# Fitting a nanobody to a DUF4446 domain-containing protein

The surface that this nanobody covered on its target, a DUF4446 domain-containing protein, combined a hydrophobic loop, strands bearing basic and aromatic side chains, and the acidic start of a helix.

Target sequence: MFNLFRKNKKEPENLEGVLKKLKILEVNLGELSRELEELKAQSRLFFKKVGFIRYNPFLGVGGDQSFSLALLDENNDGIVITSLFSREGNRVYAKTVEKGQSSYPLSEEEKQAIEKAKGS

Starting nanobody: QVQLVESGGGLVQAGGSLRLSCAASGSIFEILAMGWYRQAPGKQREVVATSLSEDDLNYADSVKGRFTISRDNDKNTVDLQMNNLKPEDTADYYCRAWVELEDGQMGDYWGQGTQVTVSS

This is the structural model for those sequences.
């Protein structure tokens, strides 16, 4: 619900009309406040905290083509994804993260990605 | 789940040789890569040599022609033959391995380190 007021609209001419408009405004403000709180509650679960590092874990492979990517919500819950690039191919692994920690052993690079996400 | 154990460190005169060995044990499905890292007092840990496979071997410029890495996939071992040692090679040497575990997850493991001291 947006733009409830229009420029150039005539205002009500009596107290009853003003009070009716005030009631409508109060209802609309209450709706907007409720929708805002719902959006804020939902946004705590969005993966908006991102940590990304690229690296070369082995000599002789050109460029930093391996990476670790952490995607966390406001509670630091989410995932960390690692892609290991080598001449034999690419391997992709994912680990769950809960409150910035994982039940899976984390590499140094995965820990760095998580810390970057937590600071973002 | 996986343990890396280094051996072969010690004290040696400049120009001498040492052979380091690292054995991986535990719930290993496949060794993805192994390597040797070192950390001298007051310095950051640096990569020395890596093995992406038995035939894909890579070296830091500072050790090329003096050090030889070899990997035995049947024994899950990686060795570092260090020849013509110099005082600047003095450091703690660490084995690192990226391992696919029997549960399909990737593990990143480090050994405890072995000290190499090269006296002038």
């Amino acid at each position: 619900m947006f733009n409830l007021f229009r420029k150039n609209k005539k205002e009500p001419e009596n107290l009853e009309g003003v009070l009716k408009k005030l009631k409508i405004l109060e209802v609309n403000l209450g709706e907007l406040s409720r929708e805002l709180e719902e959006l804020k509650a939902q946004s705590r679960l969005f993966f908006k905290k991102v940590g990304f590092i690229r690296y070369n874990p082995f000599l002789g492979v050109g460029g930093d083509q391996s990476f670790s990517l952490a995607l966390l919500d406001e509670n630091n819950d989410g995932i960390v994804i690692t892609s290991l690039f080598s001449r034999e191919g690419n391997r992709v692994y994912a680990k769950t993260v809960e409150k910035g920690q994982s039940s899976y052993p984390l590499s140094e690079e995965e820990k760095q990605a998580i810390e970057k996400a937590k600071g973002s | 789940q996986v343990q890396l154990v280094e051996s072969g460190g010690g004290l040696v005169q400049a120009g001498g040789s040492l052979r380091l060995s690292c054995a991986a044990s535990g719930s290993i499905f496949e060794i993805l890569a192994m390597g040797w890292y070192r950390q001298a007092p007051g310095k950051q840990r640096e990569v020395v040599a890596t093995s992406l496979s038995e035939d894909d071997l890579n070296y830091a410029d500072s050790v090329k022609g003096r050090f030889t890495i070899s990997r035995d996939n049947d024994k899950n071992t990686v060795d570092l033959q260090m020849n013509n040692l110099k005082p600047e090679d003095t450091a703690d040497y660490y084995c690192r391995a990226w391992v696919e575990l029997e549960d399909g997850q990737m593990g990143d493991y480090w050994g405890q380190g072995t000290q190499v001291t090269v006296s002038s």

On the target, the loop carried Pro57, Phe58 and Leu59, the strands Leu84, Arg91, Tyr93 and Lys95, and the helix Glu108 and Glu109. Numbering is sequential along each chain, with no antibody scheme. All structures and binding effects were computed, and none was tested experimentally. Each variant mutated the incumbent, the best nanobody up to that point.

## T50P, L52I and D108G

Binder Thr50 and Leu52 lay against target Phe58, while Asp108 touched target Ser107 near the like-charged Glu109. Predicted affinity fell sharply. No reliable binding mode emerged. Proline may have disrupted the CDR2 strand, although its effect was not isolated.

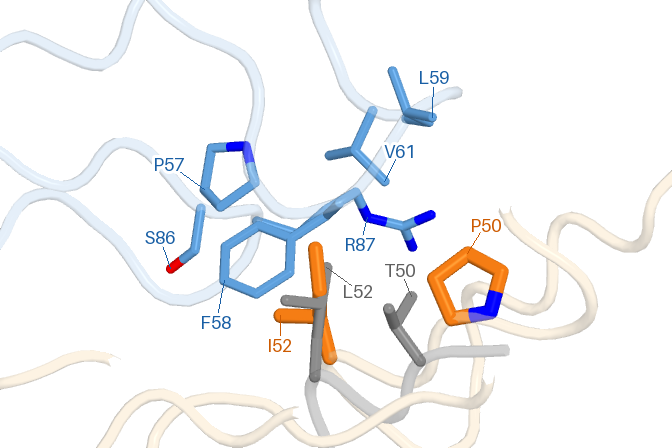
L52I and T50P near target Phe58 and Leu59, with old side chains gray, new ones orange and target residues blue. Dashes in these pictures mark polar contacts in a single prediction; a bond that most other predictions lack is treated as absent in the text.

## W98F and E100D

In CDR3, Trp98 covered target Pro57, Phe58 and Leu84, and Glu100 made a salt bridge to target Arg91 and a hydrogen bond to Tyr93. The variant was a poorer predicted binder. Its placement was uncertain, but the shorter aspartate may have struggled to reach those partners.

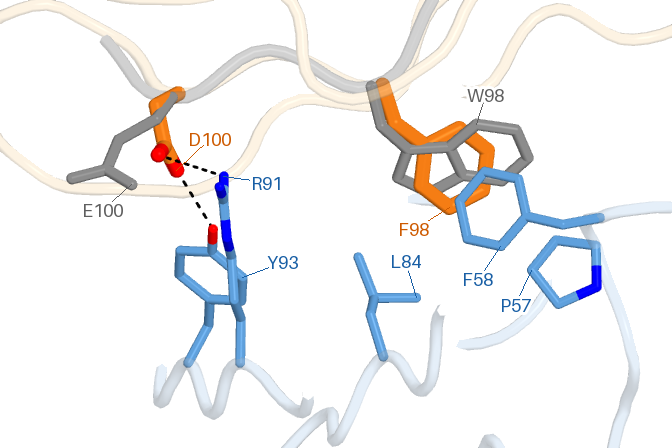
W98F and E100D with target Phe58, Arg91 and Tyr93.

## L32V, R96L and M106E

Leu32 touched target Arg91 and Tyr93, Arg96 paired with target Glu109, and Met106 met target Tyr93 and Lys95. A much weaker binder was expected from these mutations. The complex could not be modelled confidently. Losing a positive charge and adding a negative one plausibly suited the acidic helix poorly.

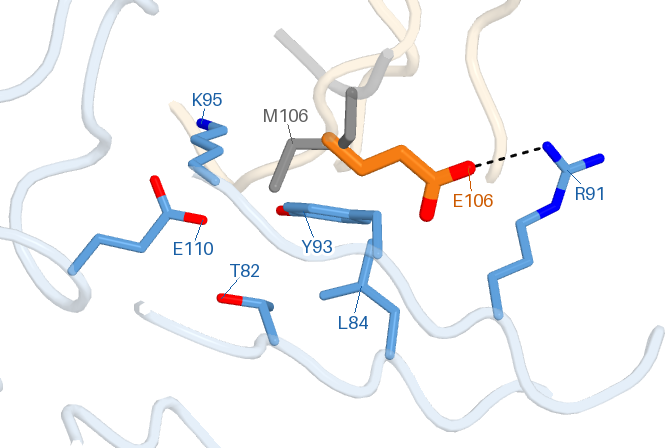
M106E among target Leu84, Tyr93, Lys95 and Glu110.

## R96Q, M106F and D108G

These mutations replaced the binder's partners for target Glu109, Tyr93 and Ser107, respectively. Predicted affinity dropped steeply. With no dependable structure, the loss of Arg96's charge was only a suspect.

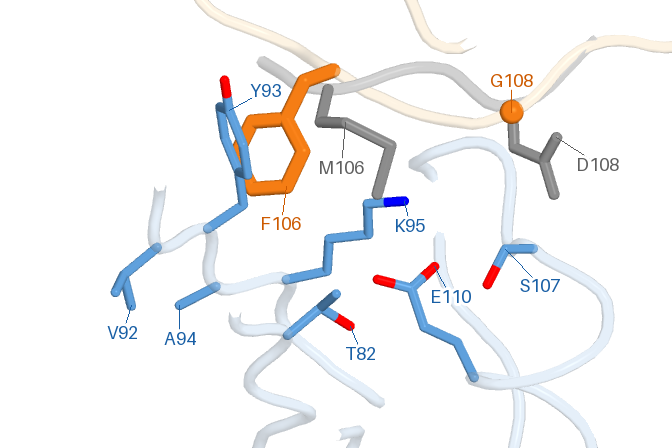
M106F and D108G near target Tyr93 and Ser107, with the variant laid onto the earlier design's pose.

## R96L

Arg96, which formed a salt bridge with target Glu109, was mutated alone. The result was a far poorer predicted binder. It found no convincing position on the target, suggesting that a hydrophobic side chain could not stand in for a cation beside the helix.

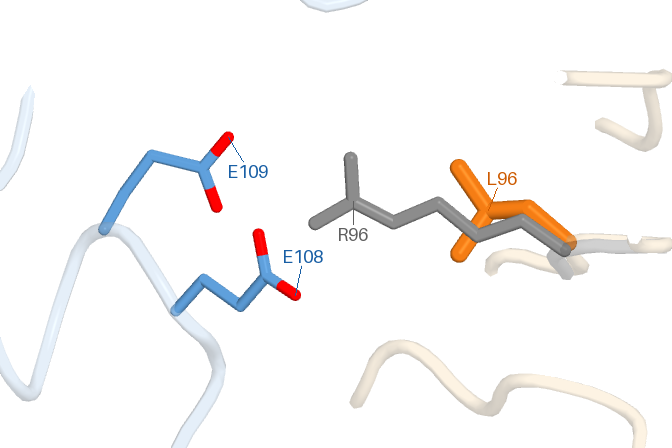
R96L facing target Glu108 and Glu109, superimposed on the earlier design's pose.

## L32P, A33P and D108T

Leu32 contacted target Arg91 and Tyr93, Ala33 target Phe58, and Asp108 target Ser107. Predicted affinity fell a long way. The binding geometry was unresolved, though consecutive prolines could have distorted CDR1.

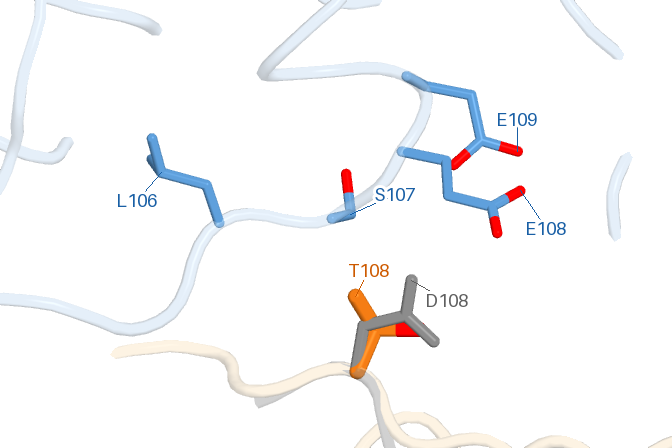
D108T beside target Ser107, Glu108 and Glu109.

## L52I, Y59H and R96K

Leu52 rested on target Phe58, Tyr59 grazed target Leu59, and Arg96 paired with target Glu109. Predicted affinity was about unchanged, and the starting design remained the incumbent.

Ile52 kept the Phe58 contact and reached target Ser86 and Glu88, while His59 stayed peripheral. Lys96 made no steady contact, so positive charge near the helix may have mattered more than a particular salt bridge. Compensation by Ile52 was also possible.

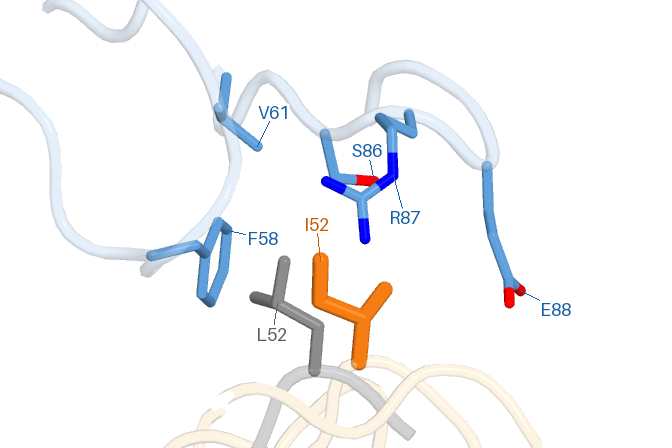
L52I with target Phe58, Ser86 and Glu88.

## L32V, T50H and N58Q

Leu32 lay on target Arg91 and Tyr93, Thr50 on target Phe58, and Asn58 on target Leu59 and Gly60. This variant was expected to bind more weakly. No trustworthy contacts were available to explain why.

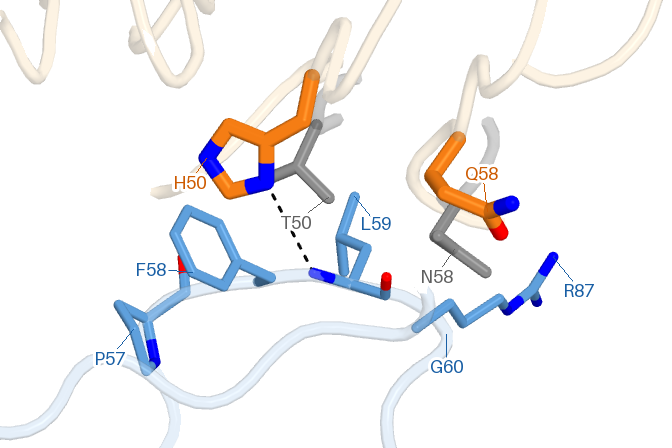
T50H and N58Q around target Phe58, Leu59 and Gly60.

## A33G, W98F and G107T

Ala33 touched target Phe58, Trp98 spanned target Pro57, Phe58 and Leu84, and Gly107 had no consistent partner. Predicted affinity rose, and all three mutations were carried forward.

Phe98 kept the tryptophan's partners, and Gly33 only brushed target Phe58. Thr107 packed against target Pro105 and hydrogen-bonded to the target backbone there and at Ser107. This new attachment was a plausible source of the gain, though it was never tested alone.

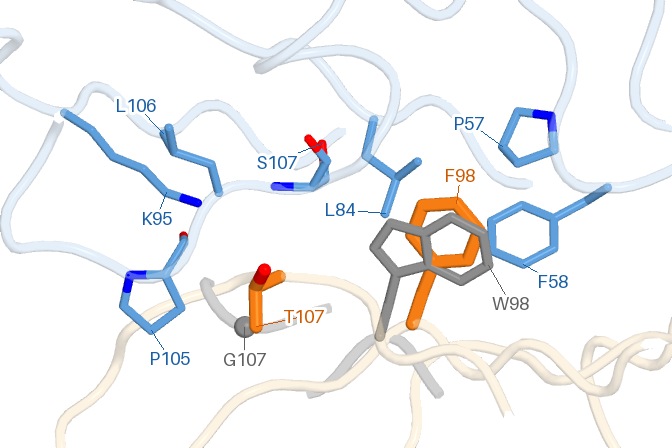
W98F and G107T with target Phe58, Leu84, Pro105 and Ser107.

## L32E

In the new incumbent, Leu32 leaned on target Arg91. Glutamate left predicted affinity essentially level and was not kept. It formed a salt bridge with that arginine, hydrogen-bonded to target Ser86 and touched Phe58. Binder Glu30 lost its own bridge to Arg91, however, so one ion pair apparently just replaced another.

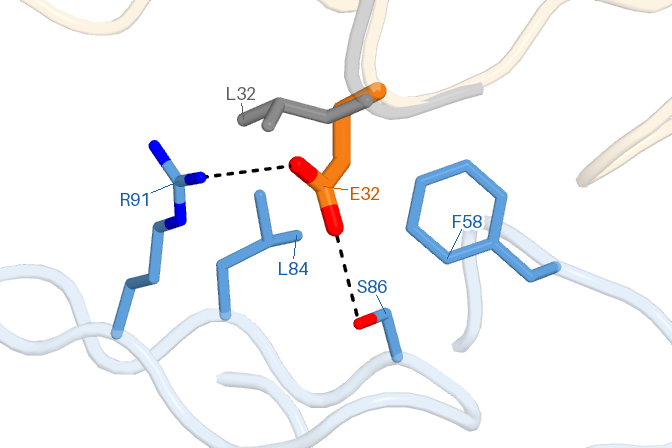
L32E near target Phe58, Ser86 and Arg91.

## T50F and L52A

Both old side chains contacted target Phe58, and Thr50 also touched target Leu59 and hydrogen-bonded to its backbone. The variant was a better predicted binder and became the incumbent.

Phe50 and Ala52 both met target Phe58. Binder Asn58 shifted its hydrogen bond from the backbone of Leu59 to that of Phe58, and binder Ser53 gained one to target Glu88. An aromatic ring probably suited the hydrophobic loop, with alanine perhaps making room.

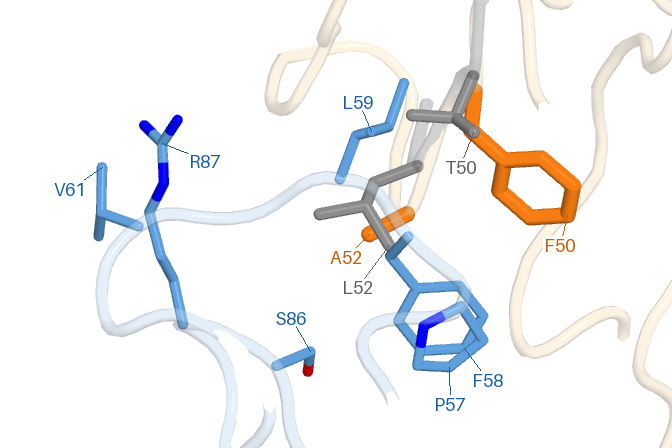
T50F and L52A beside target Phe58 and Leu59.

## F98I

Phe98 sat against target Pro57, Phe58 and Leu84. With isoleucine, predicted affinity rose, and the mutation was retained.

Ile98 only skimmed those residues, and the Ser53 hydrogen bond disappeared. However, binder Glu100 now packed against and hydrogen-bonded to target Tyr93, and binder Gln105 bonded to the backbone of target Ala94. The smaller side chain may have let CDR3 settle against the strands.

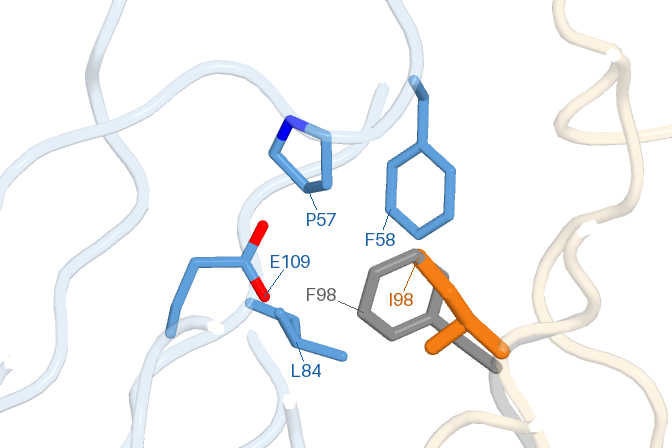
F98I with target Pro57, Phe58 and Leu84.

## L32H

Leu32, still resting on target Arg91, became histidine. The variant was a poorer predicted binder. His32 made only glancing contact with target Phe58 and Arg91, while binder Glu30 lost its salt bridge and Glu100 its hold on target Tyr93. The polar ring possibly unsettled its neighbours while offering little in return.

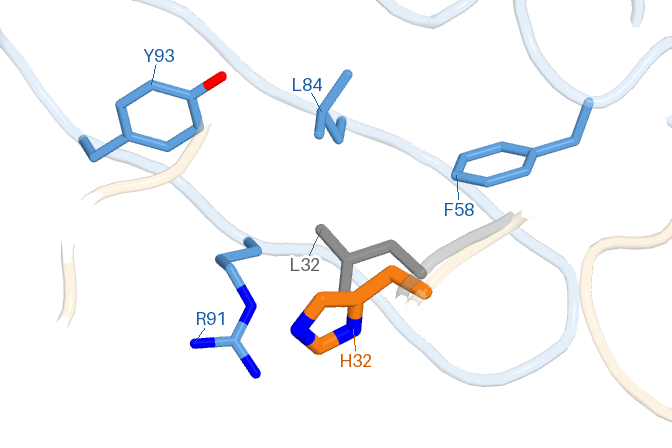
L32H near target Phe58, Arg91 and Tyr93.

## E100Q and D103N

Glu100 engaged target Arg91 and Tyr93, whereas Asp103 scarcely reached target Tyr104. Neutralizing both made predicted affinity fall sharply. Gln100 merely grazed Arg91, Asn103 had no stable partner, and binder Gln105 lost target Ala94 and Lys95. Given its closer contacts, Glu100 was probably the costlier loss.

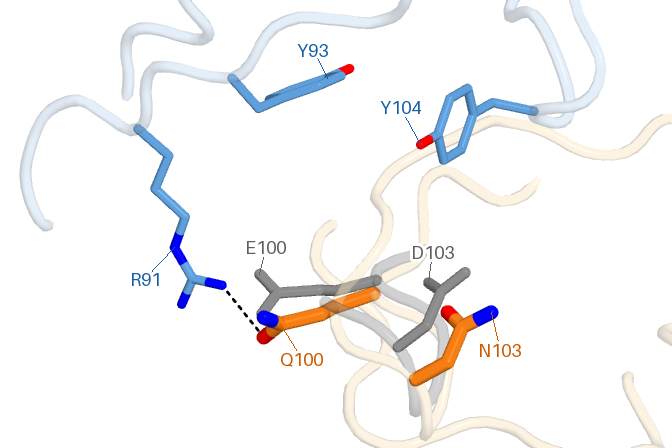
E100Q and D103N with target Arg91, Tyr93 and Tyr104.

## L32F and M106Y

Leu32 touched target Arg91, and Met106 nestled among target Thr82, Leu84, Tyr93 and Ser107, its backbone bonded to Lys95. The aromatic pair was expected to give a weaker binder.

Phe32 added contact with target Phe58, and Tyr106 hydrogen-bonded to target Arg91. Yet binder Glu30 and Glu100 both lost their salt bridges to that arginine, suggesting that the rings displaced more valuable interactions.

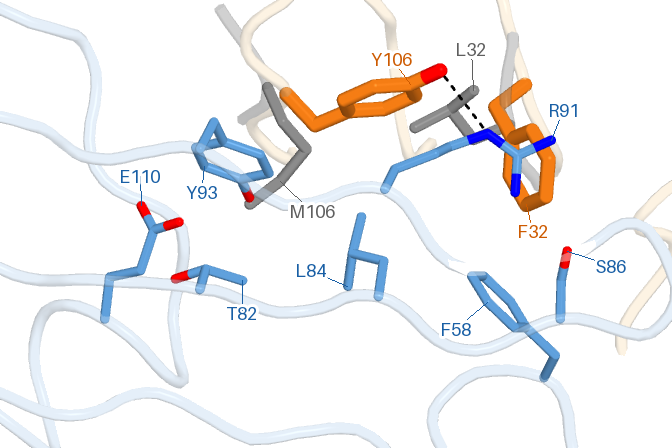
M106Y and L32F among target Phe58, Leu84, Arg91 and Tyr93.

## N58I and R96Y

Asn58 bonded to the backbone of target Phe58 and touched Leu59, while Arg96 paired with target Glu109. This was a much poorer predicted binder. Ile58 kept only the Leu59 contact, Tyr96 found no lasting partner, and binder Asp56 lost its salt bridge to target Arg87. The result fitted a need for positive charge at position 96, although Ile58 may have contributed.

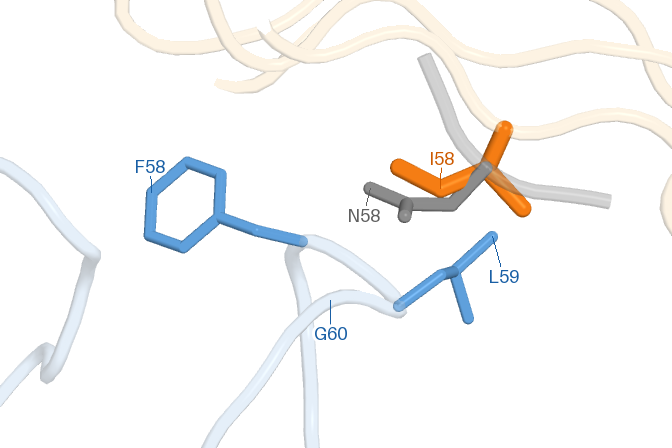
N58I beside target Phe58, Leu59 and Gly60.

## F50Y and D56S

Phe50 lay against target Phe58, and Asp56 paired with target Arg87. Predicted affinity fell. Tyr50 kept its contact and added target Pro57, but Ser56 held nothing steadily. The missing salt bridge was the likelier cause, though the added hydroxyl could not be excluded.

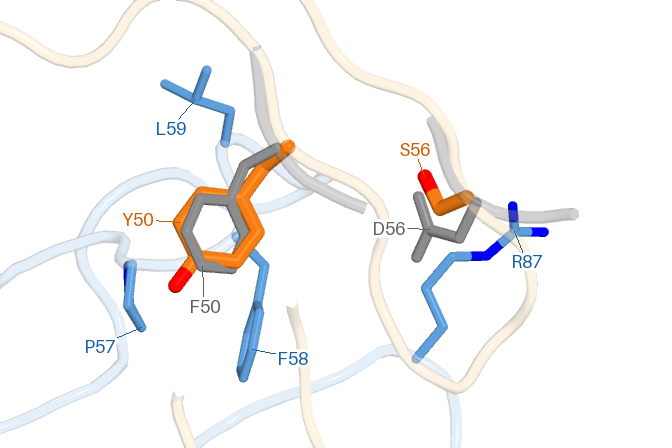
F50Y and D56S with target Pro57, Phe58 and Arg87.

## The final design

The best design was the incumbent established by F98I. Relative to the start, it carried A33G, T50F, L52A, W98I and G107T, and it was a far better predicted binder with a confidently modelled interface.

Final sequence: QVQLVESGGGLVQAGGSLRLSCAASGSIFEILGMGWYRQAPGKQREVVAFSASEDDLNYADSVKGRFTISRDNDKNTVDLQMNNLKPEDTADYYCRAIVELEDGQMTDYWGQGTQVTVSS

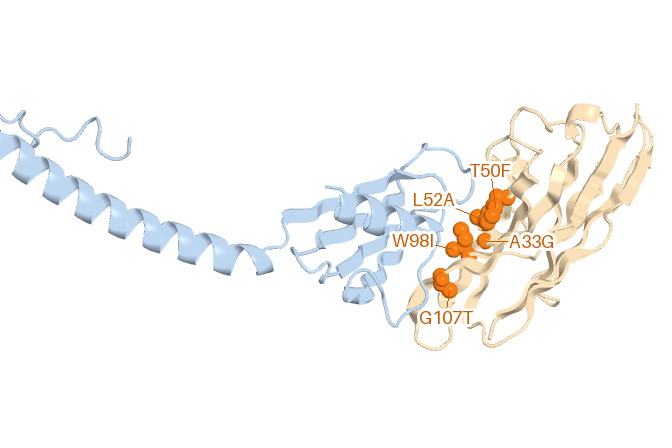
The final complex, with the target pale blue, the binder pale orange and side chains that differ from the start as orange spheres.

## What this target wants from a binder

The predictions favored matching the target's charges. Binder position 96 needed a cation near target Glu109, and framework Arg45 paired with target Glu108. Binder Glu30 and Glu100 complemented target Arg91, as Asp56 did target Arg87.

Around target Phe58, they favored phenylalanine at binder position 50 together with small residues at 33 and 52, and isoleucine over phenylalanine at 98. Binder Asn58, Gln105 and Thr107 supplied hydrogen bonds to the target backbone, while Leu32 and the flexible Met106 fitted against the strands.

The predictions disfavored an uncharged residue at 96 and histidine at 32. Combined mutations also argued, less directly, against prolines in CDR1 or CDR2, removing the acids at 56 or 100, and crowding target Arg91 with aromatic rings.